Biochemist: The target is an ESAT-6-like protein from Solirubrobacterales, possibly just one domain of it: MAHIKVTPEILGNGSTFFRNAAQFVDEAKQDAVRAVGNLDGMWDGTASDGFKSRFNQHVKEVEEARQFFEQISVDLKQAQQRYASAESTVRSIVSS

The starting design is a 71-residue minibinder: DSPEEIAAAALAAFEELVRLIKKLFDRMKRAKKENDPEELIAIAIDFAKALKDNGFFKDFKEFEKKYKKED

Backbone model:
Amino acid sequence: MAHIKVTPEILGNGSTFFRNAAQFVDEAKQDAVRAVGNLDGMWDGTASDGFKSRFNQHVKEVEEARQFFEQISVDLKQAQQRYASAESTVRSIVSS
Amino acid sequence: DSPEEIAAAALAAFEELVRLIKKLFDRMKRAKKENDPEELIAIAIDFAKALKDNGFFKDFKEFEKKYKKED
């Protein structure tokens, strides 16, 4: 399998991807919390307690993933900036 | 139309998203800890593909297409 070249463009695209993924999972979480909230008024009782506990754990897992996506996006943006600075320095040397 | 059906659909989609995230969770934690940008990009490609295959992410087509051209 071909090796992925790490370039400023690929790092920037990866940073954008993870930022969008963080927004996407956060929106999905908000939609699900809203849906459960609507059901909560209809599902009073012991049968729903197990569901609510399992749902709350999944919300926490998605929130952790959201935070990781944000952190990864920042890390890739910082890597992009370092690679772009190195490329600009080389180009300046060659042009002079 | 019914609130119950709408909520059930949203919960089913959320459960499936949770399963996709959990499949990649250990790889994400390891790649982040090791500061491995190549593995982070590989995870992005795999996650975008999983989201597209499960109907979650229509916008990831442009990202996946760009990486395939550079391969």
């Amino acid at each position: 399998m071909a090796h992925i070249k790490v370039t400023p463009e690929i790092l920037g695209n990866g940073s954008t991807f993870f930022r969008n993924a963080a927004q996407f999972v956060d929106e999905a979480k908000q939609d699900a919390v809203r849906a459960v909230g609507n059901l909560d008024g209809m599902w009073d009782g012991t049968a729903s307690d197990g569901f609510k506990s399992r749902f709350n754990q999944h919300v926490k897992e998605v929130e952790e993933a959201r935070q990781f996506f944000e952190q990864i996006s920042v890390d890739l943006k910082q890597a992009q900036q370092r690679y772009a600075s190195a490329e600009s320095t080389v180009r300046s040397i060659v042009s002079s | 139309d019914s609130p119950e059906e709408i909520a059930a659909a949203a919960l089913a989609a959320f459960e499936e998203l949770v399963r996709l995230i959990k499949k990649l969770f250990d790889r994400m934690k390891r790649a982040k800890k090791e500061n491995d940008p190549e593995e982070l990009i590989a995870i992005a490609i795999d996650f975008a593909k999983a989201l597209k295959d499960n109907g979650f992410f229509k916008d990831f087509k442009e990202f996946e297409k760009k990486y395939k051209k550079e391969d």

Structural biologist: All the structures and effects we discuss are computed rather than measured, and real binding may differ.

Biochemist: Should the binder change A44D go into affinity maturation?

Structural biologist: No, it is predicted to undermine binding severely. A44, in the binder's second helix, packs against the target's F17 and F18, and with aspartate the complex has no reliable placement. Burying a charge against those rings is probably too costly.

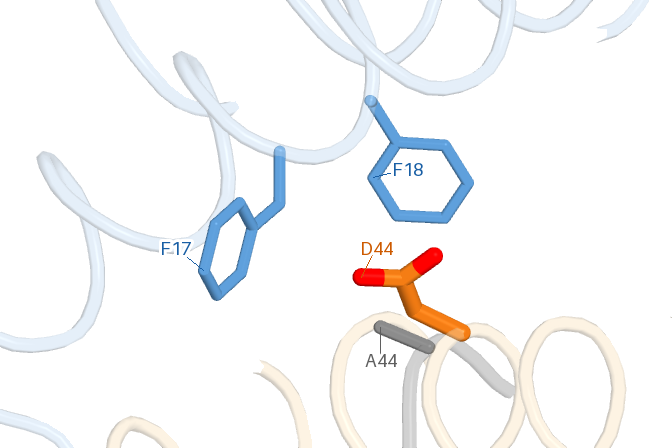
A44D beside the target's F17 and F18, with the old side chain gray, the new one orange and target residues blue. Here and below, any dashes link polar atoms that lie close in one sampled model; the text counts only contacts that most of the models share.

Biochemist: Does the Y67Q mutant outperform the starting design?

Structural biologist: Yes, by a wide predicted margin, so it becomes the reference. In the third helix, tyrosine makes no consistent target contact, and glutamine only grazes the target's N20 and Q23. Elsewhere, binder I21 gains packing on target V25, binder D59 meets target F24, and binder E38 hydrogen-bonds to the backbone of target I4. Glutamine's own contacts hardly explain the gain; perhaps the binder settles better without the ring.

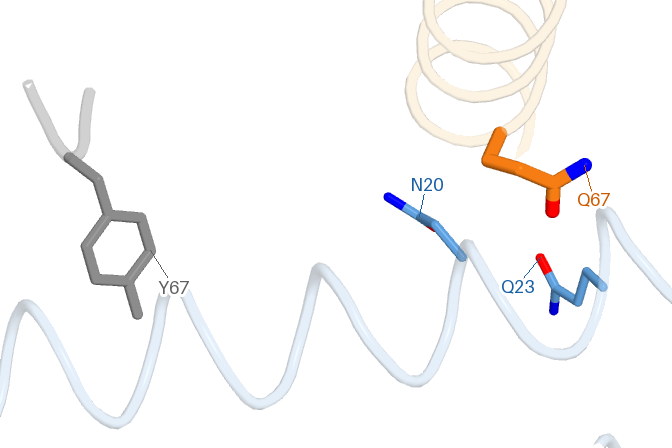
Y67Q near the target's N20 and Q23, with the old binder laid onto the new pose.

Biochemist: What's the binding verdict on K22N?

Structural biologist: Indifferent: no real change is predicted, and we keep lysine. From the first helix, K22 packs against the target's E61 and forms a salt bridge with it. Asparagine just brushes E61, while binder L11 picks up target A32. The bridge appears dispensable, as ion pairs that compete with water often are.

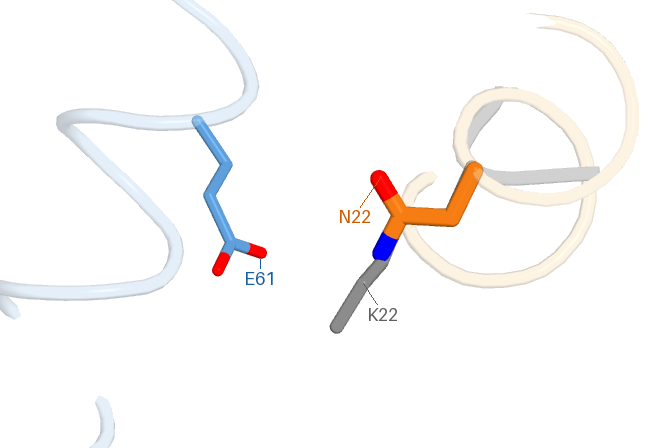
K22N beside the target's E61.

Biochemist: Is A10G worth taking into maturation?

Structural biologist: It's optional; predicted binding is about the same, so alanine stays. This first-helix residue lightly touches the target's D31 and A35, and glycine makes no stable contact. Binder F14 gains target A28, while binder F56 loses target F24. The methyl group apparently contributes little.

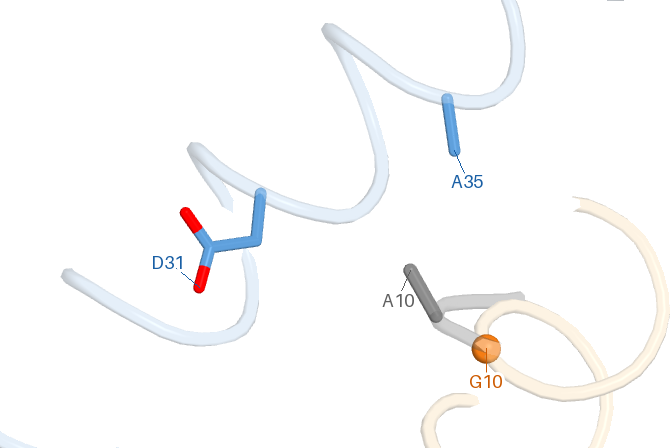
A10G near the target's D31 and A35.

Biochemist: Does L11F outperform the reference?

Structural biologist: No, it is predicted to underperform. Binder L11 lies against the target's V36, F51 and F55, and phenylalanine keeps the aromatic partners but loses V36. Along the same helix, F14 gains target A28, but L17 and I21 both lose target V25. Both side chains are hydrophobic, so leucine's shape probably fits better.

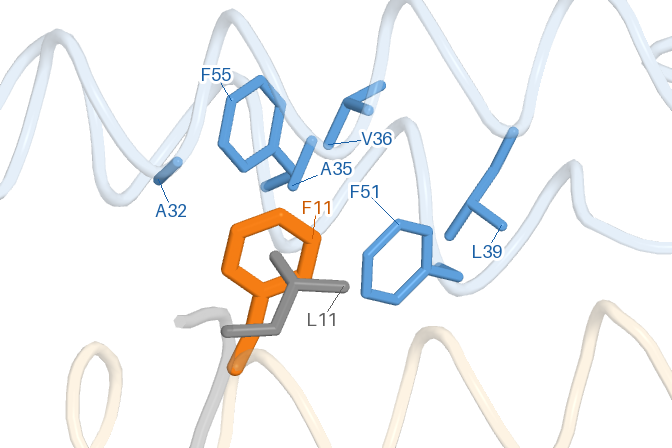
L11F among the target's A32, A35, V36, L39, F51 and F55.

Biochemist: What's the verdict on I21N?

Structural biologist: Very unfavorable: much weaker predicted binding. I21, in the binder's first helix, packs against the target's V25 and A65, whereas the mutant cannot be placed with confidence. Those nonpolar side chains offer an amide no hydrogen bonds, which likely makes asparagine expensive to bury.

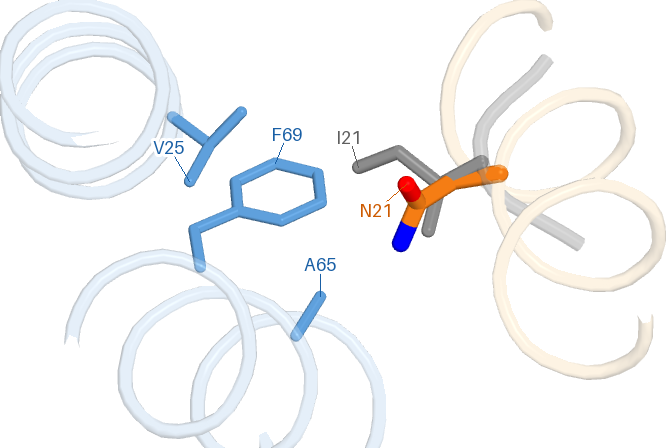
I21N near the target's V25, A65 and F69, with the mutant laid onto the earlier design's pose.

Biochemist: Should L17A go forward?

Structural biologist: No, it is expected to weaken binding greatly. Binder L17, a helical turn before I21, rests on the target's F24 and V25. With alanine, no dependable binding arrangement emerges. Alanine is nonpolar and suits helices, so the likely problem is the hollow left by shortening the side chain.

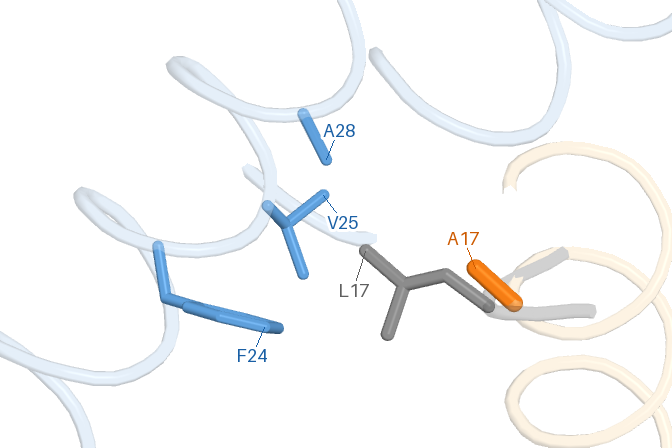
L17A beside the target's F24, V25 and A28.

Biochemist: Does E64K beat the reference?

Structural biologist: No, it falls far short in the prediction. In the binder's third helix, E64 only skims the target's N20, and lysine finds no lasting partner. The contacts that binder I21, E38 and D59 gained with Y67Q also disappear. Reversing the charge may shift how the binder sits, but the faint original contact doesn't explain so large a loss.

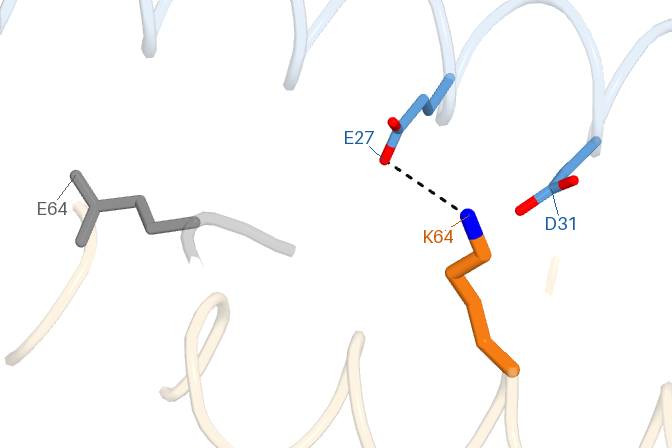
E64K with the target's E27 and D31, the old binder laid onto the new pose.

Biochemist: What's the binding verdict on A10I?

Structural biologist: Strongly unfavorable, with much weaker binding expected. Where alanine grazes the target's D31 and A35, isoleucine packs on its A32, and the first helix switches partners. Binder A7 trades target A35 and L39 for F51, binder L11 loses target V36 and gains R54, and binder E4 meets target W43. Since glycine is tolerated, I infer that this position has room only for something small.

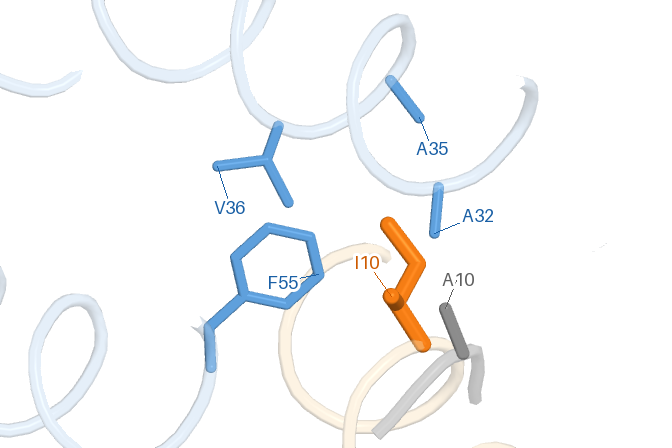
A10I near the target's A32, A35, V36 and F55, with the old binder laid onto the new pose.

Biochemist: Does F56M belong in the maturation round?

Structural biologist: No, it is predicted to reduce binding. F56, in the binder's third helix, packs against the target's F24, which methionine hardly reaches. Binder I45 gains target I4 and binder F63 gains target N13 and G14, but binder A7, I21 and E38 lose contacts. A flexible chain may be a poor substitute for ring-against-ring packing.

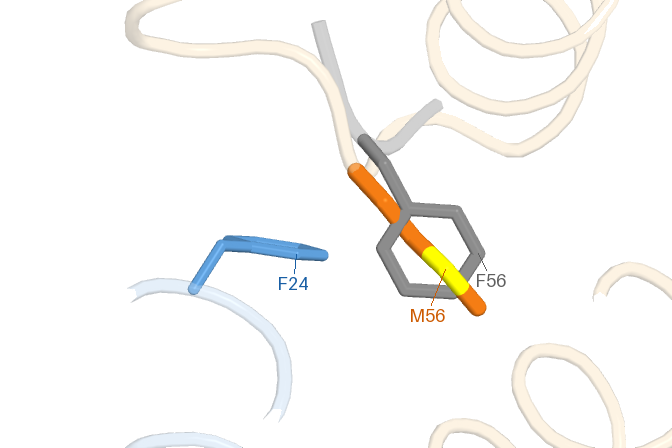
F56M beside the target's F24.

Biochemist: Does F25H outperform the reference?

Structural biologist: No, its predicted binding is far poorer. From the first helix, F25 covers the target's E64, A65 and F68, while the histidine mutant has no trustworthy pose. Histidine is also a ring, but it is smaller and more polar, and this surface probably needs a hydrophobic one.

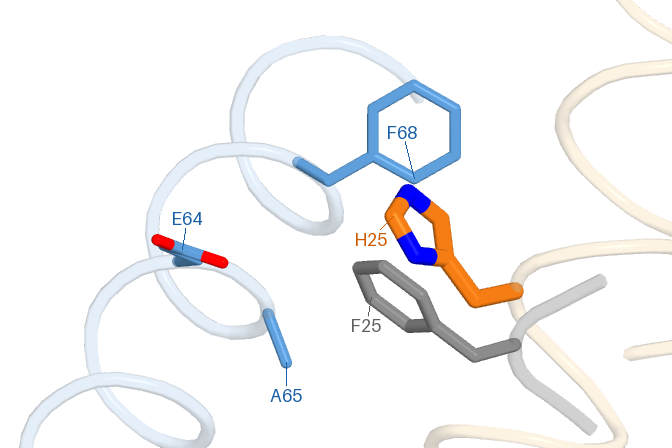
F25H beside the target's E64, A65 and F68.

Biochemist: What's the verdict on V18Y?

Structural biologist: Favorable: stronger predicted binding, making this mutant the reference, with Y67Q retained. Valine, in the binder's first helix, packs only on the target's H58. Tyrosine keeps that, extends over the target's E61 and V62, and hydrogen-bonds to E61, though binder I21 loses target A65. A large ring with a polar tip seems well matched to this partly polar patch.

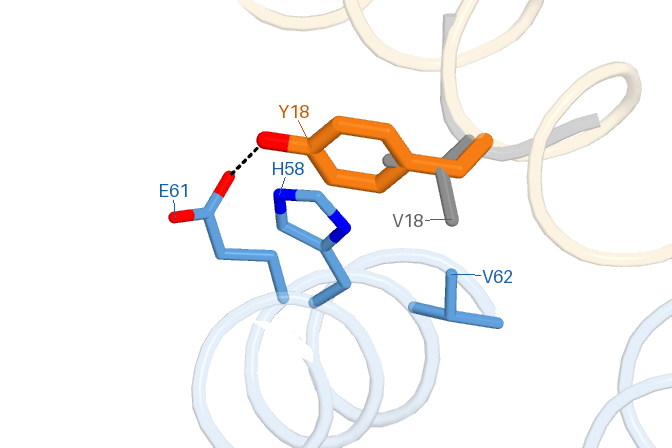
V18Y beside the target's H58, E61 and V62.

Biochemist: Should Y18T go into maturation?

Structural biologist: No, it is predicted to undermine binding badly. Threonine still touches the target's E61, but loses that hydrogen bond and the packing on H58 and V62. Binder I21 swaps target V25 for A65, and binder F63 swaps target Q23 and F24 for F17. A hydroxyl alone seems insufficient: threonine, about the size of valine, lacks tyrosine's reach.

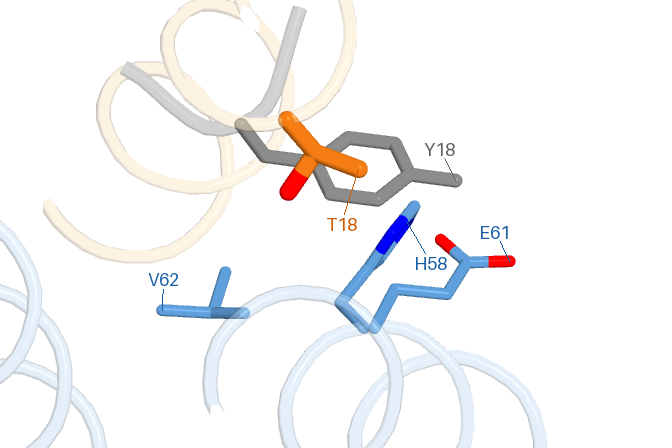
Y18T beside the target's H58, E61 and V62.

Biochemist: Does F56A do better than the reference?

Structural biologist: No, it is expected to bind less well. Alanine gives up the packing on the target's F24 and holds no other target contact. Binder F57 moves onto F24, but binder D59 leaves it, among other shifts. With methionine also falling short, the aromatic ring looks useful at position 56.

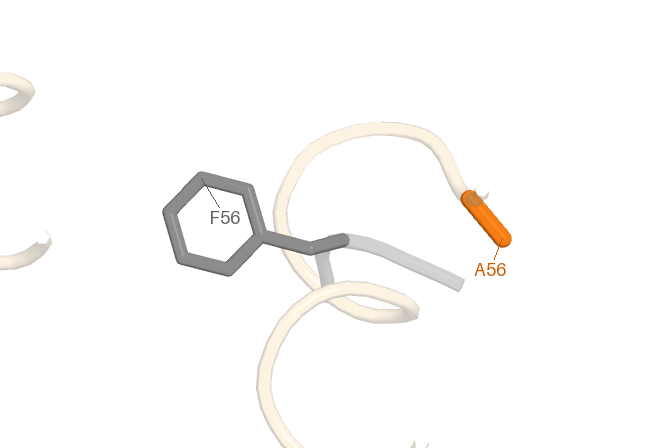
F56A, with the old binder laid onto the new pose and no target residue close enough to draw.

Biochemist: What's the binding verdict on I41T?

Structural biologist: Very unfavorable: predicted binding drops sharply. I41, in the binder's second helix, packs against the target's I10 and L76, and with threonine the binder's placement becomes uncertain. Threonine is similarly branched, but smaller and polar, so it probably fills this oily site poorly.

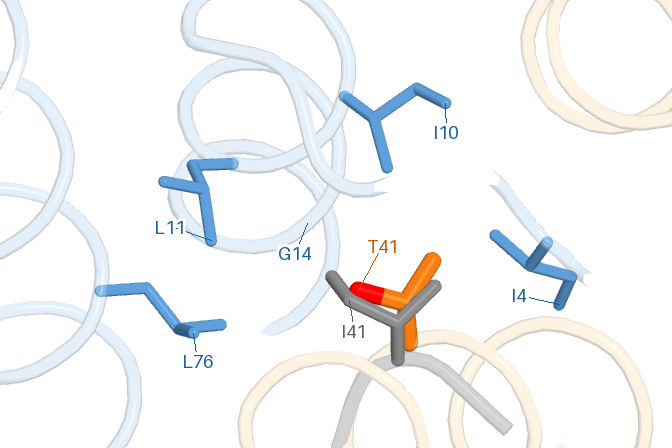
I41T among the target's I4, I10, L11, G14 and L76.

Biochemist: Should K32Y be carried forward?

Structural biologist: No, it is predicted to weaken binding. Late in the first helix, K32 packs on the target's F68 and Q71 and forms a salt bridge with its D75. Tyrosine keeps these partners, but the bridge becomes a neutral hydrogen bond, and binder M28 loses target I72. Either the lost charge or the disturbed packing could account for it.

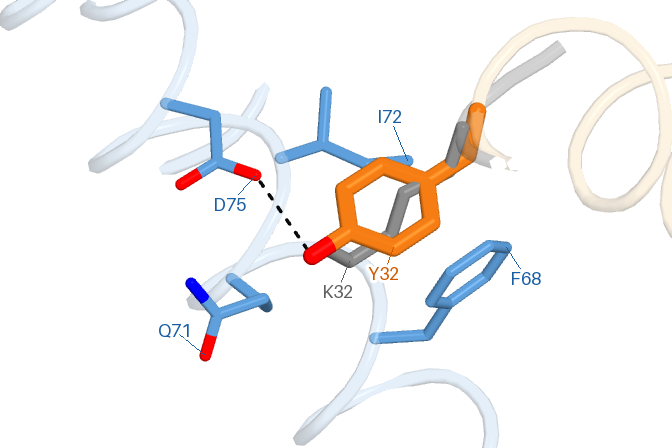
K32Y beside the target's F68, Q71, I72 and D75.

Biochemist: Which design is best overall?

Structural biologist: The one combining Y67Q and V18Y, which has a confidently modelled interface and far better predicted binding than the start: DSPEEIAAAALAAFEELYRLIKKLFDRMKRAKKENDPEELIAIAIDFAKALKDNGFFKDFKEFEKKQKKED

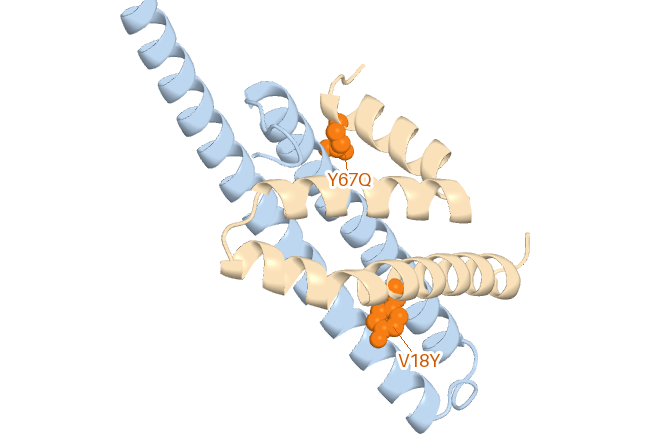
The final complex, with the target pale blue, the binder pale orange and the side chains that differ from the start as orange spheres.

Biochemist: So what does this target want from a binder?

Structural biologist: The predictions favor a closely fitted hydrophobic face. On the binder's first helix, that means leucine at 11 against target V36, F51 and F55, leucine at 17 and isoleucine at 21 against target V25, and phenylalanine at 25 against target A65 and F68. Binder F14 also packs broadly, though no mutant tests it. The second helix supplies I41 for target I10 and L76, and A44 for target F17 and F18. The third offers an aromatic ring at 56 for target F24.

Around that face, they favor binder Y18 reaching target E61, binder K32 pairing with target D75, glutamine over tyrosine at 67, and glutamate at 64, which hydrogen-bonds to target N20 in the final model. The salt bridge from binder K22 looks optional.

They argue against polar or charged replacements at binder positions 21, 25, 41 and 44, against shortening 17, 18 or 56, against extra bulk at 10 or 11, and against lysine at 64.